# Side-chain replacements in a nanobody against a helix-turn-helix protein

The target is a helix-turn-helix protein from Eubacteriales.

Target sequence: MENKFASRLKILRMSHRMTQDQVANYLGASRQAIANYEHGKRECGIDSLIMLSDLFGVTVDYLVGHSDEKN

Starting nanobody, numbered sequentially along the chain: ELQLVESGGGLVQAGGSLTVSCAASGRTSSIKTMGWSRQAPGKERELVAGINSYGEINYADSVKGRFTISRDNAKNTLYLQMNSLKPEDTAMYYCAALVVLPGRGYGRIFEYYWGQGTQVTVSG

Computed backbone of the complex, before any changes:
């Protein structure tokens, strides 16, 4: 099973013209944590998934690759 | 429709302290994050301190332990207390905010606001 979280996070961030710093500020995390998520080096916690779902208006299922439908 | 006005910049000797503030007015209820970024001549703008709508704070490594961000929700004012200032901290300091609004359908509209900046100069 491919990990789609990294690519989907990057696409969502860039399509909304956010920097990694701006996503980090929203999550209360470091810029390096966001870079690690987008390169597939680490996974975020459940709280961060919920916050990202709220920020971008997409489902958690979409974010983690369980569904290809954003909502 | 959101306005950000910084104040408090100035000249300070190395080792000194300075507080900058940012007054927010207008549509403040839609703010998702606020923060302070800085830009020195010939360098890229960098986020130095941020706070989200849940009150979670992040700092750049270069300022951890020296800078403190805080917020007065009653006055819609963001503060940056800068201690142990170094010449490397010399920069234009910008208050920034992210506003996120509902879009058409399920989309989101992202609006980024910056103030005019306030100059902080640290002399050695």
């Amino acid at each position: 099973m491919e990990n789609k979280f990294a690519s989907r996070l990057k696409i969502l961030r860039m399509s909304h013209r956010m920097t990694q710093d701006q996503v980090a500020n929203y999550l209360g995390a470091s810029r390096q944590a966001i870079a690690n998520y987008e390169h597939g080096k680490r996974e975020c916690g459940i709280d961060s998934l919920i916050m990202l779902s709220d920020l971008f208006g997409v489902t958690v299922d979409y974010l983690v690759g369980h569904s290809d439908e954003k909502n | 429709e959101l306005q950000l006005v910084e104040s408090g910049g100035g000249l300070v000797q190395a080792g000194g302290s300075l507080t900058v503030s940012c007054a927010a007015s207008g549509r403040t209820s839609s703010i998702k994050t606020m923060g302070w970024s800085r830009q020195a001549p010939g360098k890229e703008r960098e986020l130095v301190a941020g706070i989200n709508s849940y009150g979670e704070i992040n700092y750049a490594d270069s300022v951890k332990g020296r800078f403190t961000i805080s917020r007065d929700n009653a006055k819609n004012t963001l503060y940056l207390q800068m201690n142990s200032l170094k010449p490397e901290d010399t920069a234009m300091y910008y208050c920034a905010a992210l506003v996120v609004l509902p879009g058409r359908g399920y989309g989101r509209i992202f609006e980024y606001y910056w103030g005019q900046g306030t100059q902080v100069t640290v002399s050695g």

Every structure and every effect on binding described here is predicted by computation, and none is measured.

## I51→L and R108→Y

The starting nanobody is the first running best. With I51→L in its CDR2 and R108→Y in its CDR3, it is predicted to bind much more weakly. Originally, I51 makes a backbone hydrogen bond to target N25, while R108 hydrogen-bonds to the backbone of target D54 and rests against F56 and G57. The mutant cannot be placed reliably on the target, so its contacts are unknown. Neither replacement is kept.

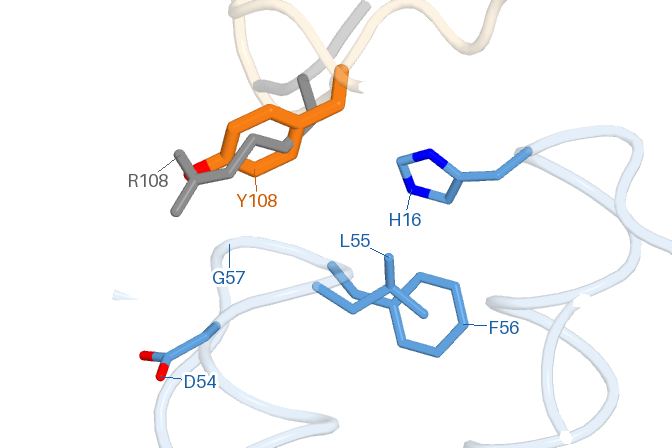
R108→Y near target H16, D54, L55, F56 and G57, with the old side chain gray, the new one orange and the target residues blue. In every panel, a dashed line is a polar contact in that particular model; only those that persist from model to model count as bonds in the text.

## R108→H and Y112→K

Computed binding goes down sharply with R108→H and Y112→K, both in CDR3. In the running best, Y112 hydrogen-bonds to the backbone of target H16 and lies against M18 and Q22. Lysine lacks its flat ring, and histidine may be too short to reach the target backbone as R108 does. These are inferences, since the mutant's pose is uncertain. The starting design stays.

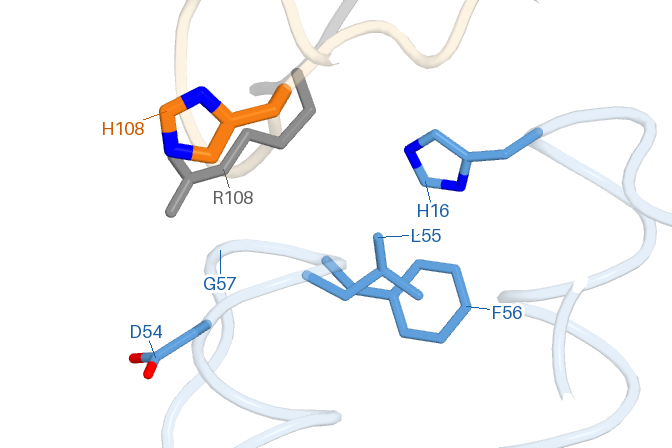
R108→H, laid onto the earlier design's pose, with target H16, D54, L55, F56 and G57.

## G50→Y and Y112→E

Combining G50→Y in CDR2 with Y112→E in CDR3 is expected to hurt. G50 only grazes target N25, and there may be little room for a ring in its place. Glutamate, meanwhile, would put a charge where Y112 covers the nonpolar target M18. No dependable pose is available to test either idea, and the pair is dropped.

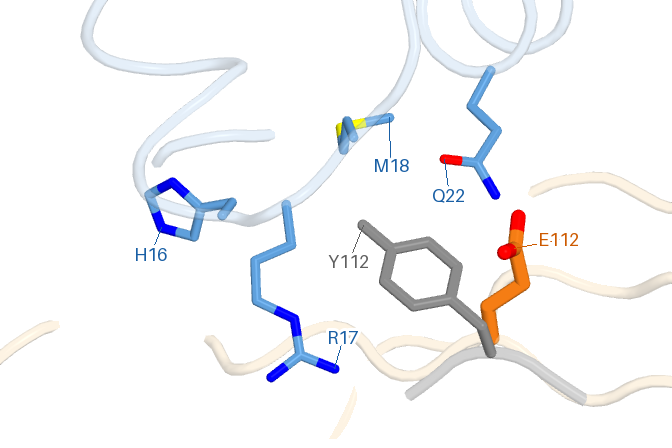
Y112→E, laid onto the earlier design's pose, with target H16, R17, M18 and Q22.

## Y54→S and V100→W

The mutant carrying Y54→S in CDR2 and V100→W in CDR3 is predicted to bind more weakly. Serine removes the ring that leans on target M51, and tryptophan adds considerable bulk where valine just brushes target L55. Either could be responsible, and the mutant's placement is too doubtful to tell. The running best is unchanged.

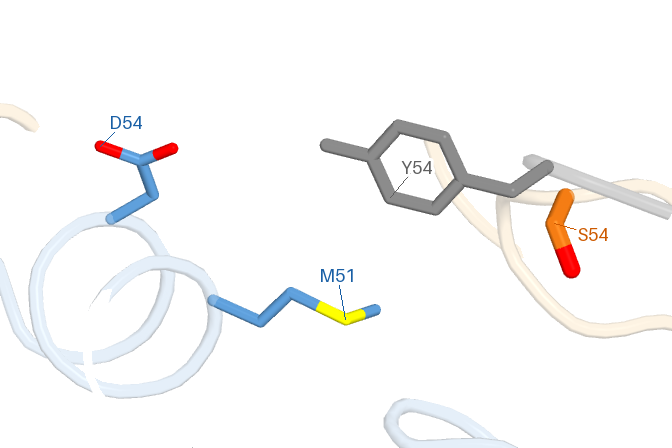
Y54→S beside target M51 and D54.

## E56→I

The modelled interface improves with E56→I in CDR2. Glutamate makes only glancing contact with target L27, G28 and M51, and isoleucine likewise just reaches G28 and M51. Nearby, binder Y54 now settles against target Y26, and binder N58 against target G28. A plausible reading is that removing a negative charge from a largely nonpolar patch lets the loop sit more comfortably. This mutant becomes the running best.

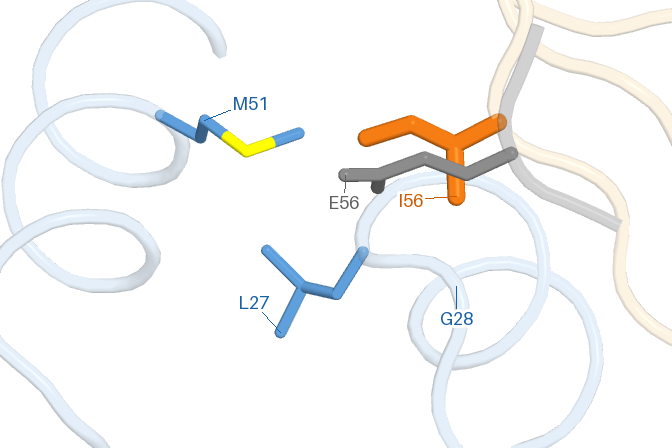
E56→I beside target L27, G28 and M51.

## G50→Q

On its own, G50→Q in CDR2 is predicted to impair binding. Glutamine presses against target N25 more fully than glycine does, but binder T33 loses its contact with N25, binder M34 loses its backbone hydrogen bond there, and framework L47 leaves target D21. The added side chain seems to displace its neighbours, and a new backbone hydrogen bond from binder R108 to target H16 does not compensate. G50 stays.

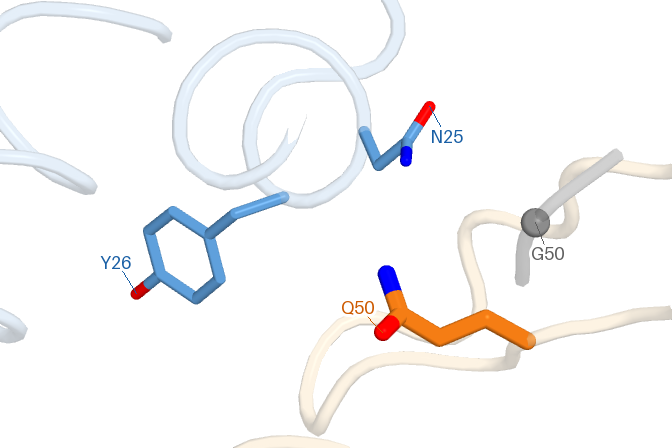
G50→Q with target N25 and Y26.

## T33→A and F110→L

Together, T33→A in CDR1 and F110→L in CDR3 are expected to help. Alanine keeps threonine's contact with target N25 but gives up Y26, while leucine covers the same target patch as phenylalanine: H16, M18, L55 and F56. Binder K32, I56 and N58 gain contacts with target Y26, G28 and A29, respectively.

Against this, binder Y54 leaves target Y26, and the hydrogen bonds from binder I51 to target N25 and from binder Y112 to target H16 disappear. The smaller side chains may let the nanobody seat differently, though this mutant cannot apportion the credit. Both enter the running best.

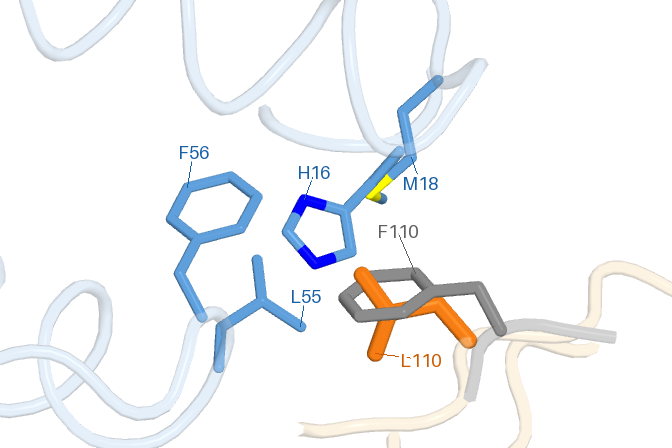
F110→L among target H16, M18, L55 and F56.

## Y106→R

Computed binding is essentially unchanged by Y106→R in CDR3. Tyrosine and arginine both lie against target N71, the last residue of the chain shown. That a ring and a charged chain serve equally well suggests an undemanding, peripheral contact. The running best keeps Y106.

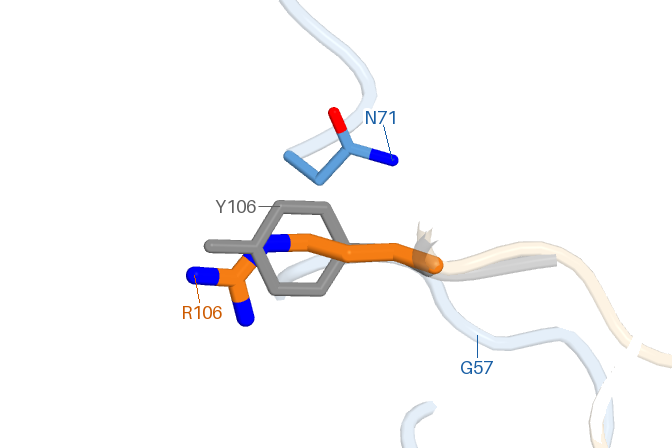
Y106→R near target G57 and N71.

## L110→F

Restoring phenylalanine in CDR3 with L110→F is predicted to impair binding. Both side chains touch target H16, M18, L55 and F56. Binder I51 regains its backbone hydrogen bond to target N25, while binder Y112 gains contact with target M18 and loses a hydrogen bond it had formed to N25. Because A33 stays in place, this mutant isolates position 110: here the patch appears to fit a branched aliphatic side chain better than a ring. L110 is retained.

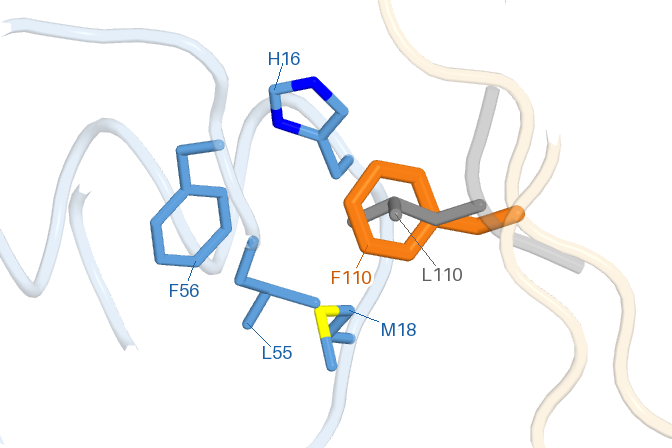
L110→F among target H16, M18, L55 and F56.

## M34→Q and G50→Q

The modelled interface deteriorates badly with M34→Q in CDR1 and G50→Q in CDR2. Q50 meets target N25 and hydrogen-bonds to the backbone of target A29, but binder N58 loses its own bond and contact with A29. Position 34 loses its backbone hydrogen bond to N25, and binder L47 again leaves target D21. As before, Q50 seems to gain contacts at its neighbours' expense, although Q34 may add to the damage. Neither is kept.

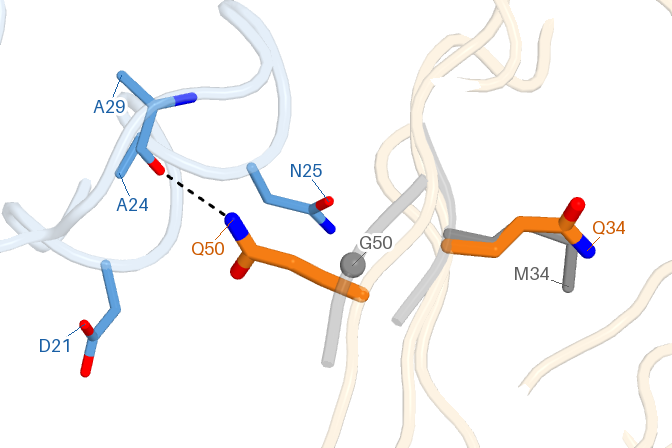
G50→Q and M34→Q with target D21, A24, N25 and A29.

## I56→T

With I56→T in CDR2, the nanobody is predicted to bind about as tightly as the running best. Threonine sits against target G28 just as isoleucine does. Both are uncharged and branched at the β-carbon, so a fully nonpolar side chain is apparently unnecessary here. I56 stays.

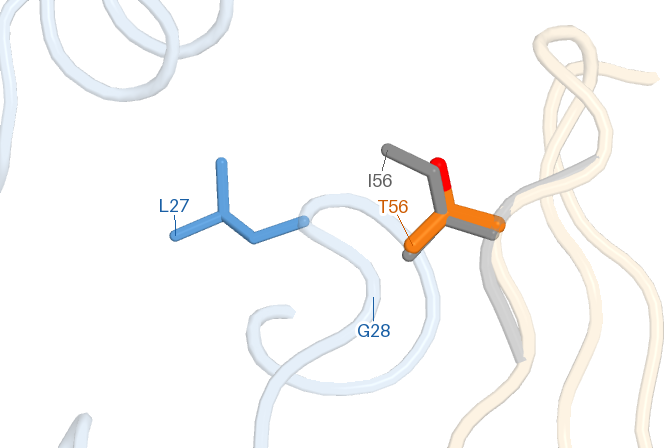
I56→T beside target L27 and G28.

## A33→N and I56→E

A33→N in CDR1, paired with I56→E in CDR2, is expected to hurt greatly. In the running best, A33 touches target N25 and I56 touches target G28, but the mutant has no trustworthy pose for comparison. Glutamate has already fared worse than isoleucine at 56, so it probably contributes, while the share of asparagine is unknown. The pair is set aside.

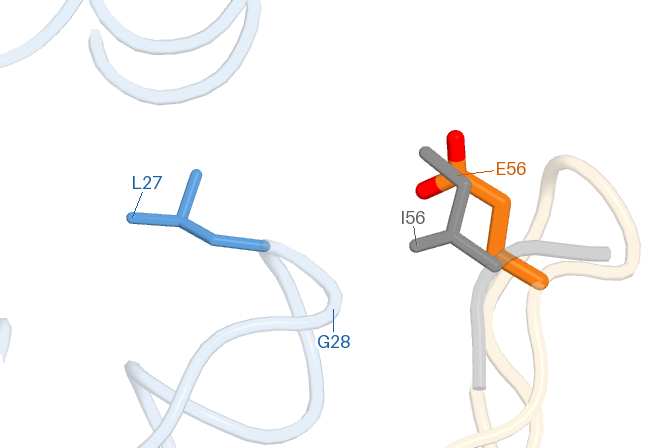
I56→E beside target L27 and G28.

## A33→F and L110→I

Computed binding goes up with A33→F in CDR1 and L110→I in CDR3. Phenylalanine spans target N25 and Y26, where alanine reaches only N25, and isoleucine preserves the contacts with target H16, M18, L55 and F56. Binder Y54 gains a hydrogen bond to target D54, and binder I56 now rests on target M51. Lost are the backbone hydrogen bond from binder M34 to target N25 and the close contacts of binder L47 and N52 with target D21 and Y26, respectively.

An aromatic ring beside target Y26 is an attractive explanation, but the different branching of isoleucine could matter too. The double mutant becomes the running best.

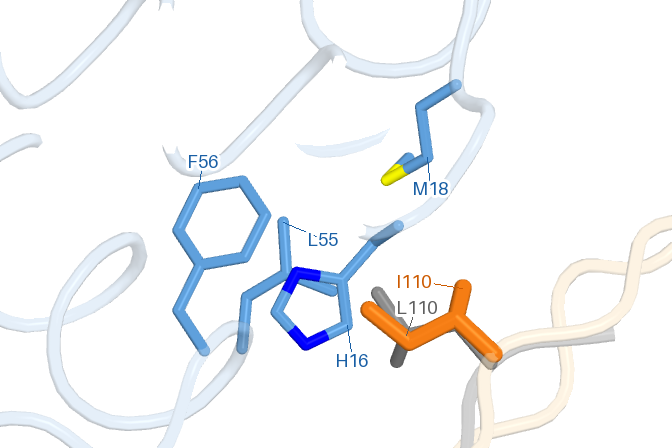
L110→I among target H16, M18, L55 and F56.

## Y54→Q

The single replacement Y54→Q in CDR2 is predicted to impair binding severely. Glutamine still touches target M51 but does not reproduce tyrosine's hydrogen bond to target D54. Binder F33, L47 and I56 also lose their contacts with target Y26, N25 and M51, respectively, although binder R108 gains one with target L55. The rigid ring probably both positions the hydroxyl and supports the surrounding interface, which flexible glutamine does poorly. Y54 is retained.

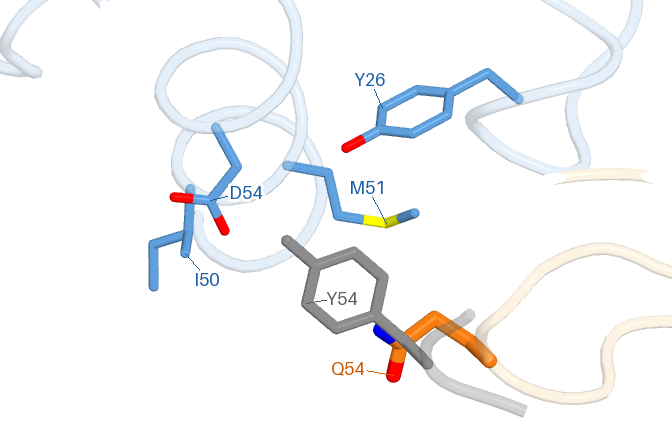
Y54→Q with target Y26, I50, M51 and D54.

## R108→Y and Y112→N

A mutant with R108→Y and Y112→N in CDR3 is predicted to bind far more weakly. Y108 still lies against target F56 and G57, but arginine's bond to the backbone of target D54 gives way to a backbone hydrogen bond with target H16. N112 hydrogen-bonds to target Q22, whereas Y112 rests on Q22 and bonds to N25. The new bonds seem poor substitutes for the reach and surface of the original side chains, and neither replacement is kept.

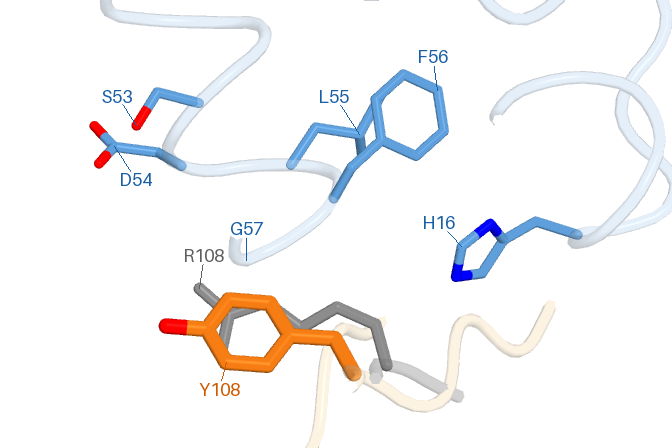
R108→Y with target H16, S53, D54, L55, F56 and G57.

## I56→R and Y106→G

Computed binding holds about level with I56→R in CDR2 and Y106→G in CDR3. Arginine keeps the contact with target M51 and adds a salt bridge to target D47 and a hydrogen bond to the backbone of target L27. Glycine gives up what is by now a faint touch on target N71. The cost of stripping water from arginine may cancel its new bonds, or the two replacements may offset each other. The running best stands.

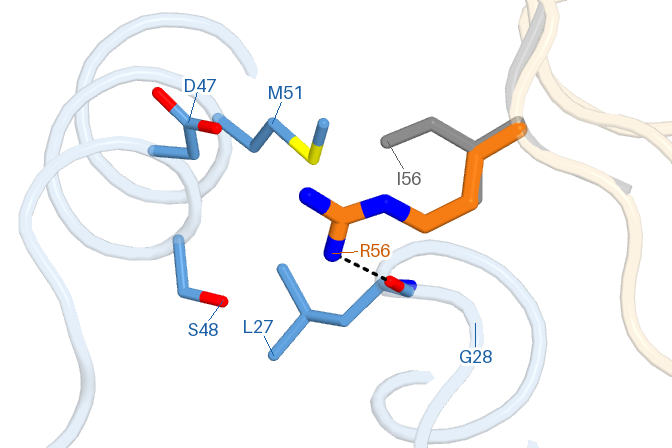
I56→R with target L27, G28, D47, S48 and M51.

## F33→Y and L98→V

The modelled interface deteriorates markedly with F33→Y in CDR1 and L98→V in CDR3. Tyrosine keeps phenylalanine's contacts with target N25 and Y26. Leucine fits against target M18 and Y26, whereas the shorter valine only skims Y26 and L55. A gap in the nonpolar packing is the likelier cause, though a cost from the added hydroxyl cannot be excluded. F33 and L98 stay.

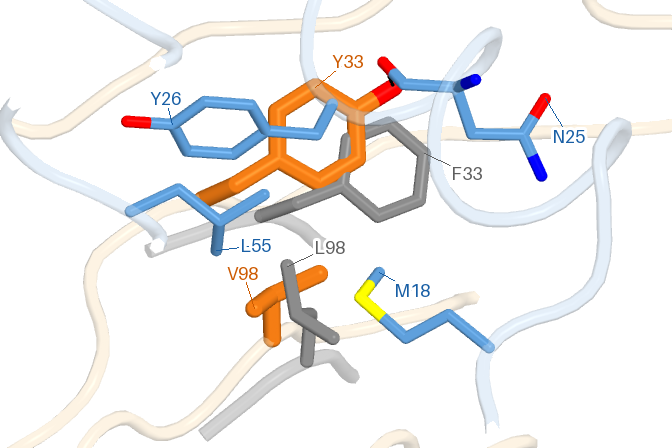
F33→Y and L98→V with target M18, N25, Y26 and L55.

## F33→N and I56→S

F33→N in CDR1 and I56→S in CDR2 are together expected to hurt considerably. Asparagine touches and hydrogen-bonds to target N25 but no longer covers Y26, and binder Y112 loses its own bond to N25. Serine gives up target M51 and merely brushes G28. Lost nonpolar contact at either position, or both, could explain the result. The pair is not carried forward.

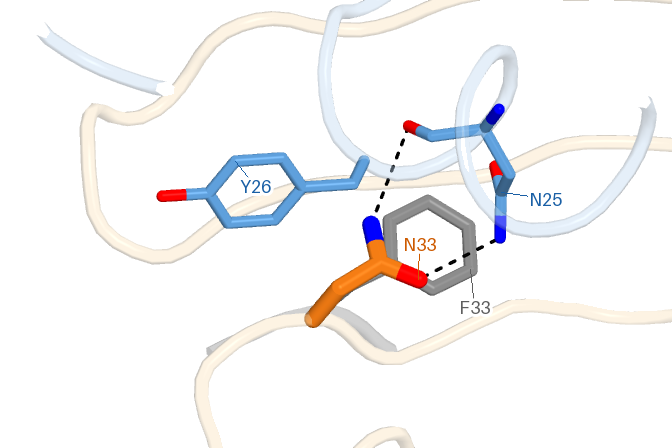
F33→N beside target N25 and Y26.

## R108→Y

Made alone, R108→Y in CDR3 is predicted to impair binding. Tyrosine again keeps target F56 and G57 and gains a backbone hydrogen bond to target H16, but the bond to the target D54 backbone is lost, as is the one from binder Y112 to target N25. Arginine's long reach and hydrogen-bond donors appear to suit this site. The larger drop when Y112→N is also present suggests that Y112 matters in its own right. R108 stays.

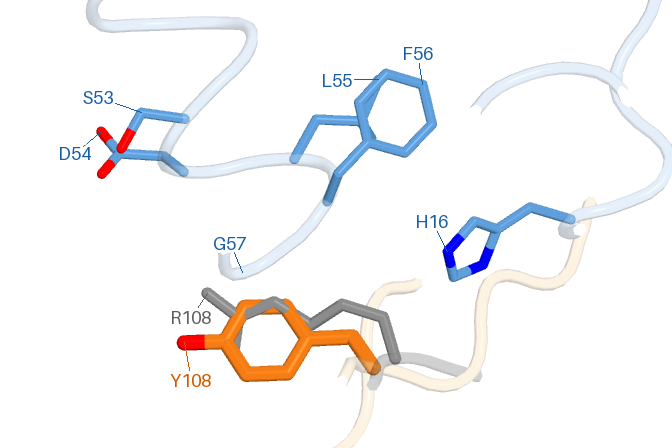
R108→Y near target H16, S53, D54, L55, F56 and G57.

## The design with T33→F, E56→I and F110→I

The best design overall differs from the start by T33→F, E56→I and F110→I. It is predicted to bind far more tightly than the starting nanobody, and its interface is modelled with confidence.

Final sequence: ELQLVESGGGLVQAGGSLTVSCAASGRTSSIKFMGWSRQAPGKERELVAGINSYGIINYADSVKGRFTISRDNAKNTLYLQMNSLKPEDTAMYYCAALVVLPGRGYGRIIEYYWGQGTQVTVSG

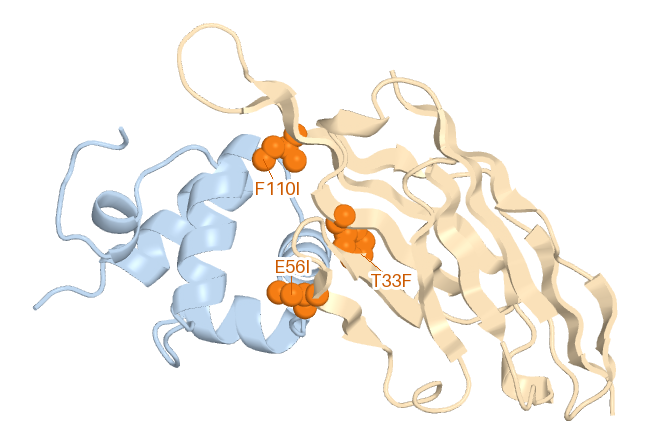
The whole final complex, with the target pale blue, the binder pale orange and the side chains that differ from the start as orange spheres.

## What this target wants from a binder

The predictions favor well-fitted nonpolar contact over two neighbouring parts of the target. At target H16, M18, L55 and F56, they prefer a branched aliphatic residue at binder position 110: leucine outperforms phenylalanine directly, and isoleucine serves in the best design. Around target Y26, they favor binder F33 and L98, although both positions are varied only alongside other replacements. Binder K32, L47, N52 and N58 complete the contact with the target stretch from N25 to G28.

The favored hydrogen bonds come from large side chains that also lie against the target. Binder Y54 reaches target D54, binder R108 reaches the backbone of that residue, and binder Y112 reaches target N25. Binder position 56 accepts isoleucine, threonine and, in a paired mutant, arginine, while position 106 appears to matter little.

The predictions disfavor glutamate at binder position 56, bulky replacements for G50, and the loss of Y54, R108 or Y112. They also caution against judging a replacement by its new hydrogen bonds, since several mutants gain one, lose established contacts nearby, and are predicted to bind more weakly.